Student: Which surface of the target does this 65-residue minibinder cover? The target is an SgcJ/EcaC family oxidoreductase from a Xanthomonadales bacterium.

Target: MRVPLKALALALALGCPIMTWAASAGSFDDTLKQHLQAISERDLESLLATVGDDLNLIFPNGQLVQGKENFRNIHTEWFADTQWRMEISEVSRSVGADMATVLLKYELRDVPEPGQGNPRSAFLVLVFAKSDDGWRLIHDQNTRITPPSN

Starting binder: MEEFDIDSEFYSESYRFLISIAIRFLENANDPEERSSLAQALYYLVNGEDAEEARRLLRRLFFIY

Here is the predicted structure of the unmutated complex.
């Protein structure tokens, strides 16, 4: 017997609801904490578990990269580099029933020693959508903060 | 049919993707200082002699963004 395939092709990820709202195991807050901790710990699998299939990633220069596979490829290389450090703080959030946004600010230094290196700063907007299997990142936008001129 | 051959893969899939992104960023950068930084990073990504130097240039790309 043969199994036809494609179908799935379209396979939308099959986010069939399990029909239980009470099983939404991850609150938005828990999902955001996991996402940020995964960056701090360079834990690629934990990071990707918080990311949607079709997300947007906008770099500080305005260029767009789309899709979880591309996001994985960028972070695979970024996490293999042990010299950078990123410090992230939350500025504000807005949490609805099915969508949440958070405005963060980060400082990124290219040396591992705490307190060393010249930081590069950016605002980071993350948008999460609630799906059948939890909250997932669908939009990741970076905006460079230019230091004031001397 | 070819089998998986780790030696024919000098660059990983993720590294090749990063090179393609660096090229696209360079093509679209308008600020001369940004273009200069991207060109230098791309040079090291393609011509660097060891993986650590190439990955250090990846940090530079992410700092720009």

Tutor: It covers the target's helix around Asn73, Ile74, Glu77 and Trp78, and neighboring strands bearing Phe59, Gln63 and Arg120. All structures and effects here are computed, not measured. Each variant is compared with the template, the best design so far.

Student: If S12R/F62L were the only difference, would predicted binding stay the same?

Tutor: No, it would decrease. Binder Ser12 only grazed the target's Glu77, while binder Phe62 lay against Phe59, Ile74 and Trp78. Leucine may fit that hydrophobic patch poorly, but the variant has no reliable pose to show it.

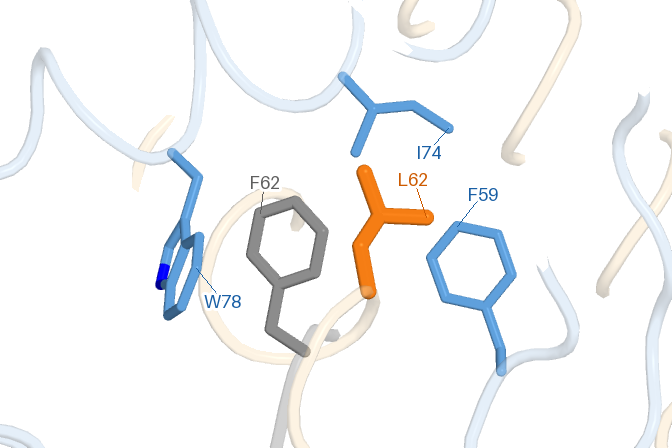
F62L beside the target's Phe59, Ile74 and Trp78, with the old side chain gray, the new one orange and target residues blue. Each close-up shows one of several predicted models, with close polar atoms joined by dashes; only those that persist from model to model count as bonds in the text.

Student: Is F17M/R55K/F63Y/Y65F predicted to be stronger, weaker or unchanged?

Tutor: Much weaker. The swaps look conservative, but they alter binder Phe17 against the target's helix, Arg55's salt bridge to Glu77, and Phe63 against Leu108. Without a dependable pose, no swap can be singled out.

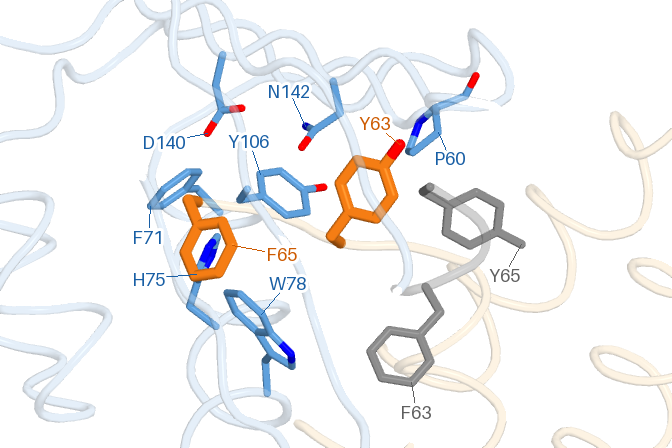
Y65F and F63Y laid onto the earlier pose, near the target's Pro60, Trp78 and Tyr106.

Student: How would you classify the predicted effect of S14N/N28L/R55I/R56K?

Tutor: Greatly decreased binding, with an uncertain placement. Binder Ser14 hydrogen-bonded to the target's Glu77, and Arg55 paired with its charge. Isoleucine cannot make that salt bridge, which may contribute.

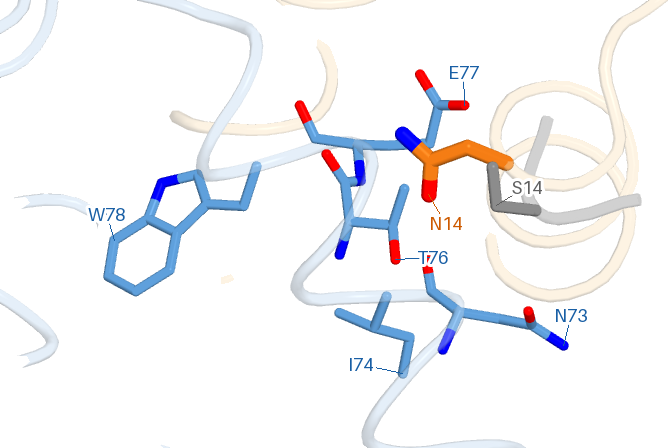
S14N laid onto the earlier pose, near the target's Asn73, Thr76 and Glu77.

Student: Would F25W/R59E/F62I/Y65E leave predicted binding the same?

Tutor: Yes, roughly, though the binder shifts. Its Trp25 adds the target's Asn61 to Phe59 and Gln63, and Ile62 moves to Pro60. Binder Glu59 puts a negative charge near Asp81, where arginine made a salt bridge. Gains and losses may cancel.

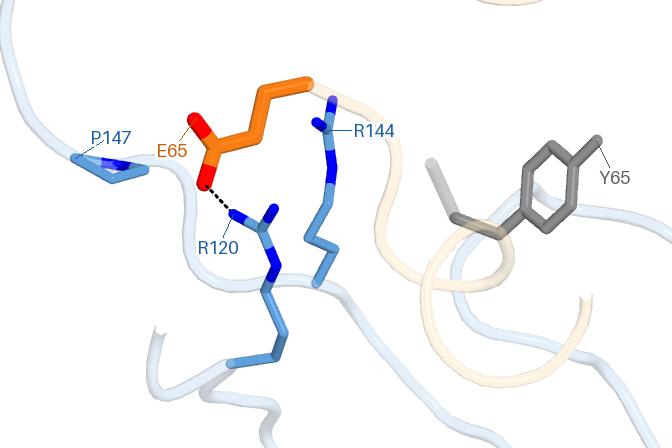
Y65E near the target's Arg120, Arg144 and Pro147, with the old binder laid onto the new pose.

Student: Which bin does F17Y/F62I fall into: stronger, weaker or no change?

Tutor: Stronger, by prediction, and it becomes the template. Binder Tyr17 keeps the ring against the target's Asn70, Asn73 and Ile74 and reaches Val65. Ile62 retains only Phe59, but the pose shifts and binder Arg60 gains a salt bridge to Asp81. Either swap could be responsible.

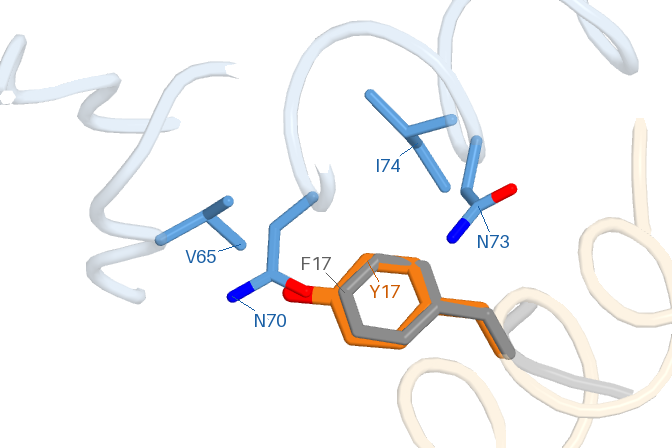
F17Y with the target's Val65, Asn70, Asn73 and Ile74.

Student: Does L57A/L58F/F63W/I64G increase, decrease or preserve modelled binding?

Tutor: It increases it, and all these swaps carry forward. As the binder shifts, its Phe58 takes up the target's Ile74 and Trp78, which Phe63 had covered. Binder Trp63 settles among Pro60, Tyr106, Leu108, Arg120, Ser121, Ala122 and Arg144, with a backbone hydrogen bond to Arg144. A broad indole plausibly suits these rings and long side chains, though it shares credit with the other swaps.

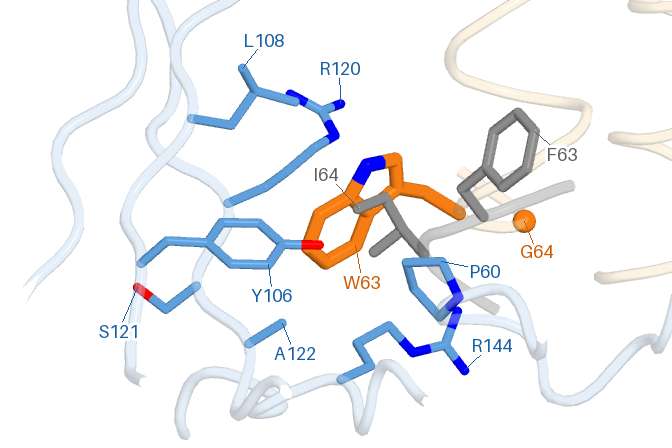
F63W and I64G near the target's Tyr106, Arg120 and Arg144, with the old binder laid onto the new pose.

Student: With R55F/Y65E alone, would expected binding hold steady?

Tutor: No, it would fall, and the template stays. Binder Phe55 leaves the target's Asp81 and Gln83 for Glu77 and Trp78, while binder Phe58 loses Ile74 and Trp78, so the rings may compete. Binder Glu65 trades tyrosine's packing and backbone hydrogen bond for a salt bridge to Arg120.

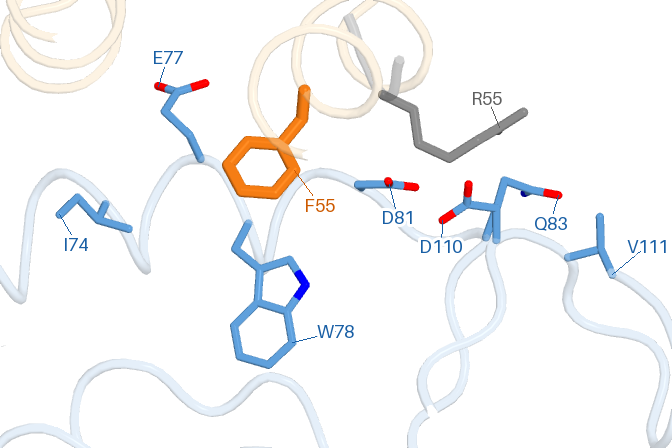
R55F near the target's Glu77, Trp78, Asp81 and Gln83.

Student: Where do the predictions sort L18A/F25D/F58Y/I62F?

Tutor: As a much weaker binder, with no trustworthy pose. Binder Leu18 touched the target's Ile74 and Glu77, and Phe25 covered Phe59, Gln63 and Val65. Alanine and aspartate remove much of that nonpolar surface, a possible cause.

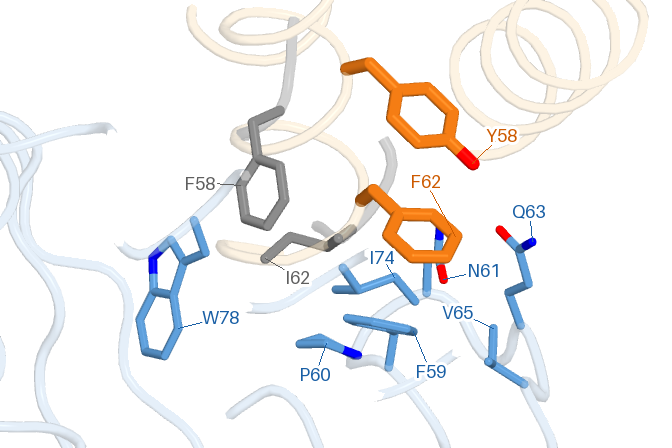
I62F and F58Y near the target's Phe59, Asn61, Ile74 and Trp78.

Student: What is the computed effect of S12H/S14N?

Tutor: A large decrease. Both binder serines hydrogen-bonded to the target's Glu77. His12 loses contact, and Asn14 keeps its bond but no longer nestles against Asn73, Thr76 and Glu77. Binder Tyr15's backbone bond to Glu77 also goes. This spot seems to favor compact residues.

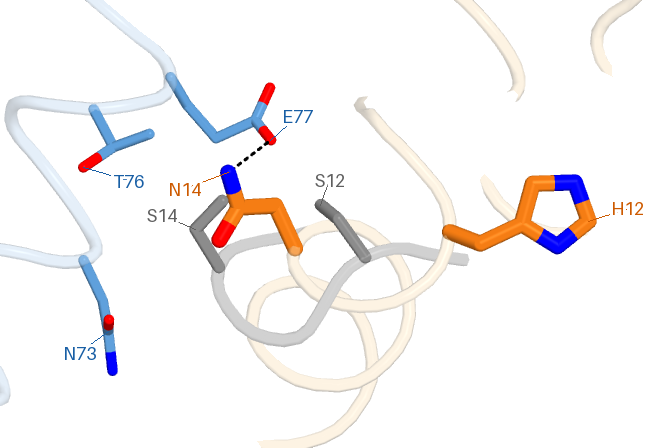
S14N and S12H near the target's Asn73, Thr76 and Glu77.

Student: Would predicted binding be the same with F25W/A51R/R59Q?

Tutor: No, it would increase, making this the template. Binder Trp25 stays on the target's Phe59 and, unlike phenylalanine, hydrogen-bonds to Gln63. Binder Gln59 gives up a salt bridge to Asp110 but removes a positive charge beside Arg120. Binder Arg55 now pairs with Glu77, while Arg51 makes no lasting contact. Several of these changes could contribute.

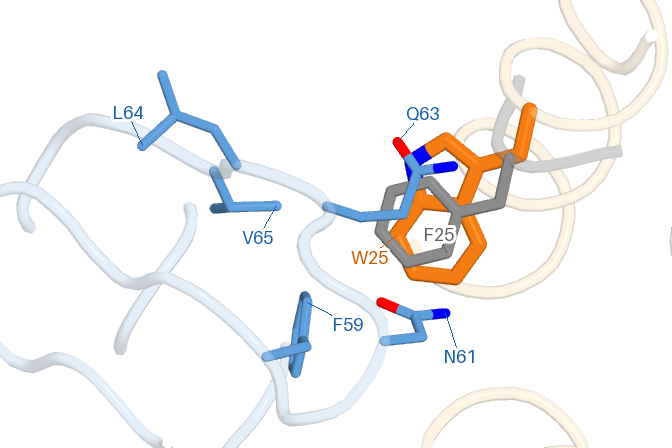
F25W with the target's Phe59, Gln63 and Val65.

Student: Is Y15D/I21T/R60V/I62V modelled as stronger, weaker or no different?

Tutor: Far weaker. Binder Tyr15 rested on the target's Glu77 and bonded to it through the backbone, whereas Asp15 probably repels it. Binder Ser14 also loses Asn73 and Thr76. The binder's positions 21 and 60 had only marginal contacts, and Val62 preserves isoleucine's.

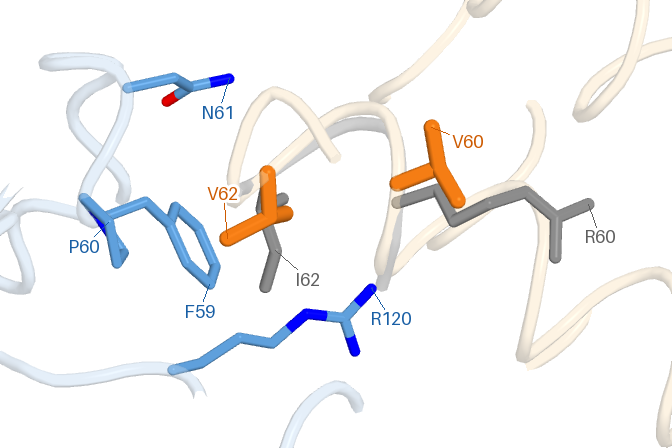
I62V and R60V near the target's Phe59, Pro60, Asn61 and Arg120.

Student: How do the predictions classify Y15A/L38Y/R55F?

Tutor: Sharply decreased binding. Binder Ala15 hardly reaches the target's Glu77, and Phe55 replaces the salt bridge with packing on Glu77 and Trp78. Binder Arg51 takes over the bridge, apparently without compensating, and Tyr38 only skims Asn61 and Gln63.

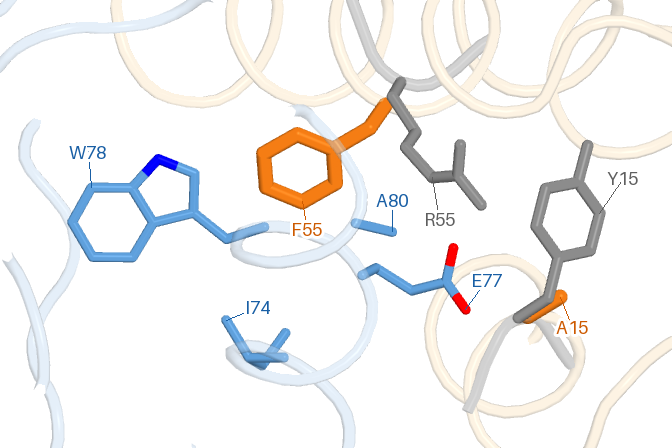
R55F and Y15A near the target's Glu77 and Trp78.

Student: If S14P/Y15A/R55F were the only difference, would expected binding match the template's?

Tutor: No, it would decrease. Binder Ala15 and Phe55 again give up their predecessors' bonds to the target's Glu77. Pro14 keeps serine's packing but loses its hydrogen bond. The contacts don't explain why this drop is smaller than the previous one.

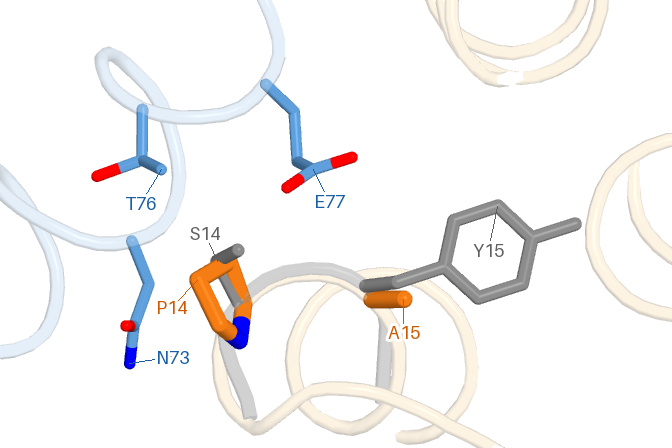
S14P and Y15A near the target's Asn73, Thr76 and Glu77.

Student: Which predicted bin fits S14M/E34T/I62V/W63A?

Tutor: Much weaker, and its placement is unresolved. Alanine cannot fill binder Trp63's site by the target's Tyr106 and Arg144, and methionine may crowd Ser14's place on the target's helix. Both explanations are inferences.

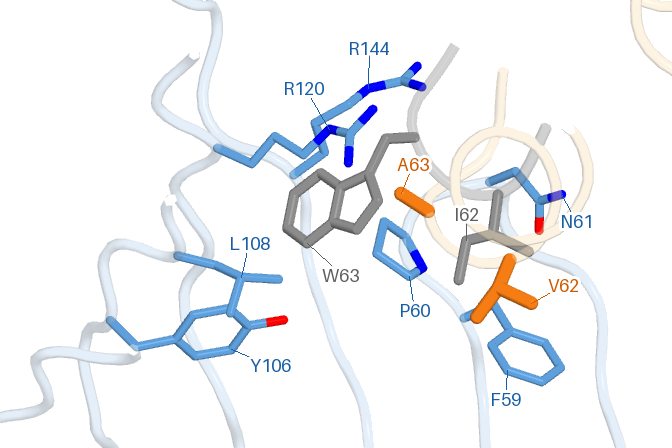
W63A and I62V laid onto the earlier pose, near the target's Phe59, Tyr106 and Arg144.

Student: Does L38Y/R55F/Y65E raise, lower or maintain computed binding?

Tutor: It lowers it, although binder Tyr38 gains a hydrogen bond to the target's Gln63. Binder Glu65 pairs with Arg120 but gives up tyrosine's contact with Pro147. Phe55 again replaces arginine beside Glu77, and its recurrence in weaker variants makes it a suspect.

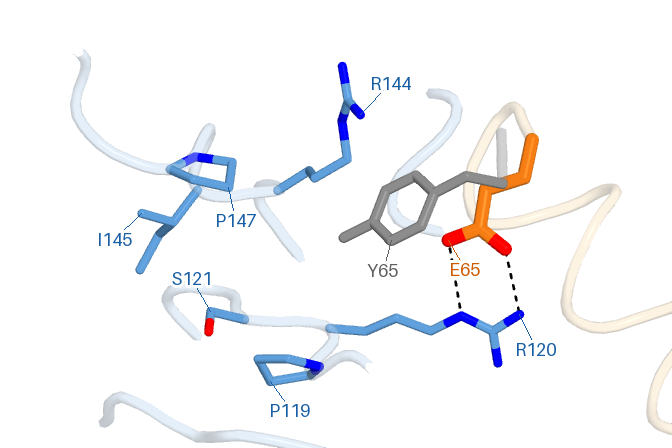
Y65E near the target's Arg120, Arg144 and Pro147.

Student: Would S14P/E52V/Y65E leave expected binding where it is?

Tutor: Yes, about the same, so the template stays. Binder Pro14 retains the packing on the target's helix, Val52 stays clear, Glu65 pairs with Arg120, and Arg56 gains a salt bridge to Asp81. Pro14 and Glu65 seem tolerable here, which points toward Ala15 and Phe55 in the earlier losses.

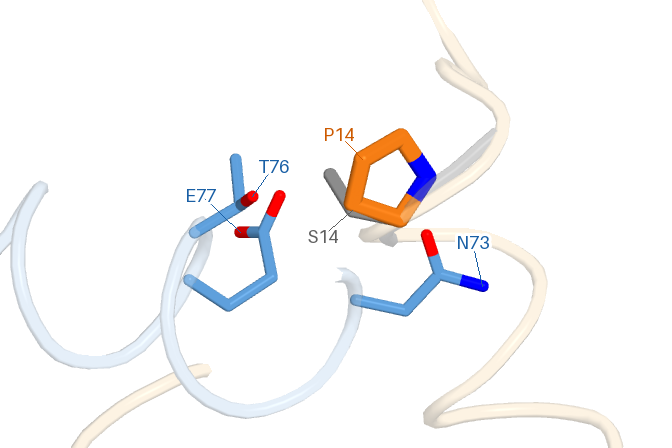
S14P with the target's Asn73, Thr76 and Glu77.

Student: How does E13L/W25L/R60D/W63D sort in the predictions?

Tutor: Far weaker, with no convincing pose. The binder's Glu13 and Arg60 were peripheral, but both its tryptophans go. Leucine cannot hydrogen-bond to the target's Gln63, and aspartate probably cannot replace a ring against Pro60 and Tyr106, even with arginines nearby.

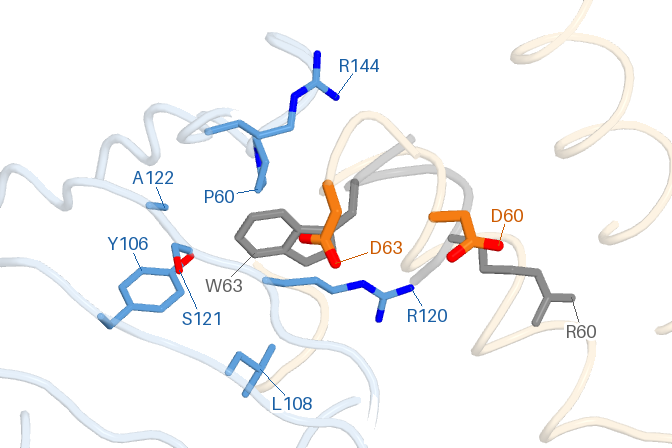
W63D and R60D laid onto the earlier pose, near the target's Tyr106, Arg120 and Arg144.

Student: Which design is best overall, and what does this target want?

Tutor: The template carrying F17Y/F25W/A51R/L57A/L58F/R59Q/F62I/F63W/I64G, which is predicted to bind far better than the start and has a confidently modelled interface.

Final binder: MEEFDIDSEFYSESYRYLISIAIRWLENANDPEERSSLAQALYYLVNGEDREEARRAFQRLIWGY

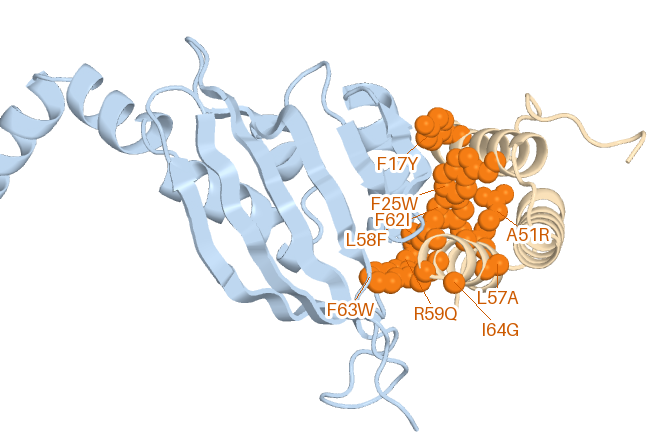
The final complex, with the target pale blue, the binder pale orange and side chains that differ from the start as orange spheres.

Tutor: The predictions favor tryptophan at binder position 63, among the target's Pro60, Tyr106, Arg120 and Arg144, and at 25, against Phe59 and Gln63. They favor Ile62 on Phe59, with its backbone bonded to Asn61, and Tyr17 along Asn70, Asn73 and Ile74. Around the target's Glu77, they favor a compact residue at binder position 14, Tyr15 and Leu18 for packing, and Arg55 for charge pairing. Binder position 65 appears to accept tyrosine or glutamate beside Arg120.

Since the swaps came in groups, the cautions are inferred too: avoid larger residues at 14, alanine or aspartate at 15, phenylalanine at 55, and small or acidic replacements for either tryptophan.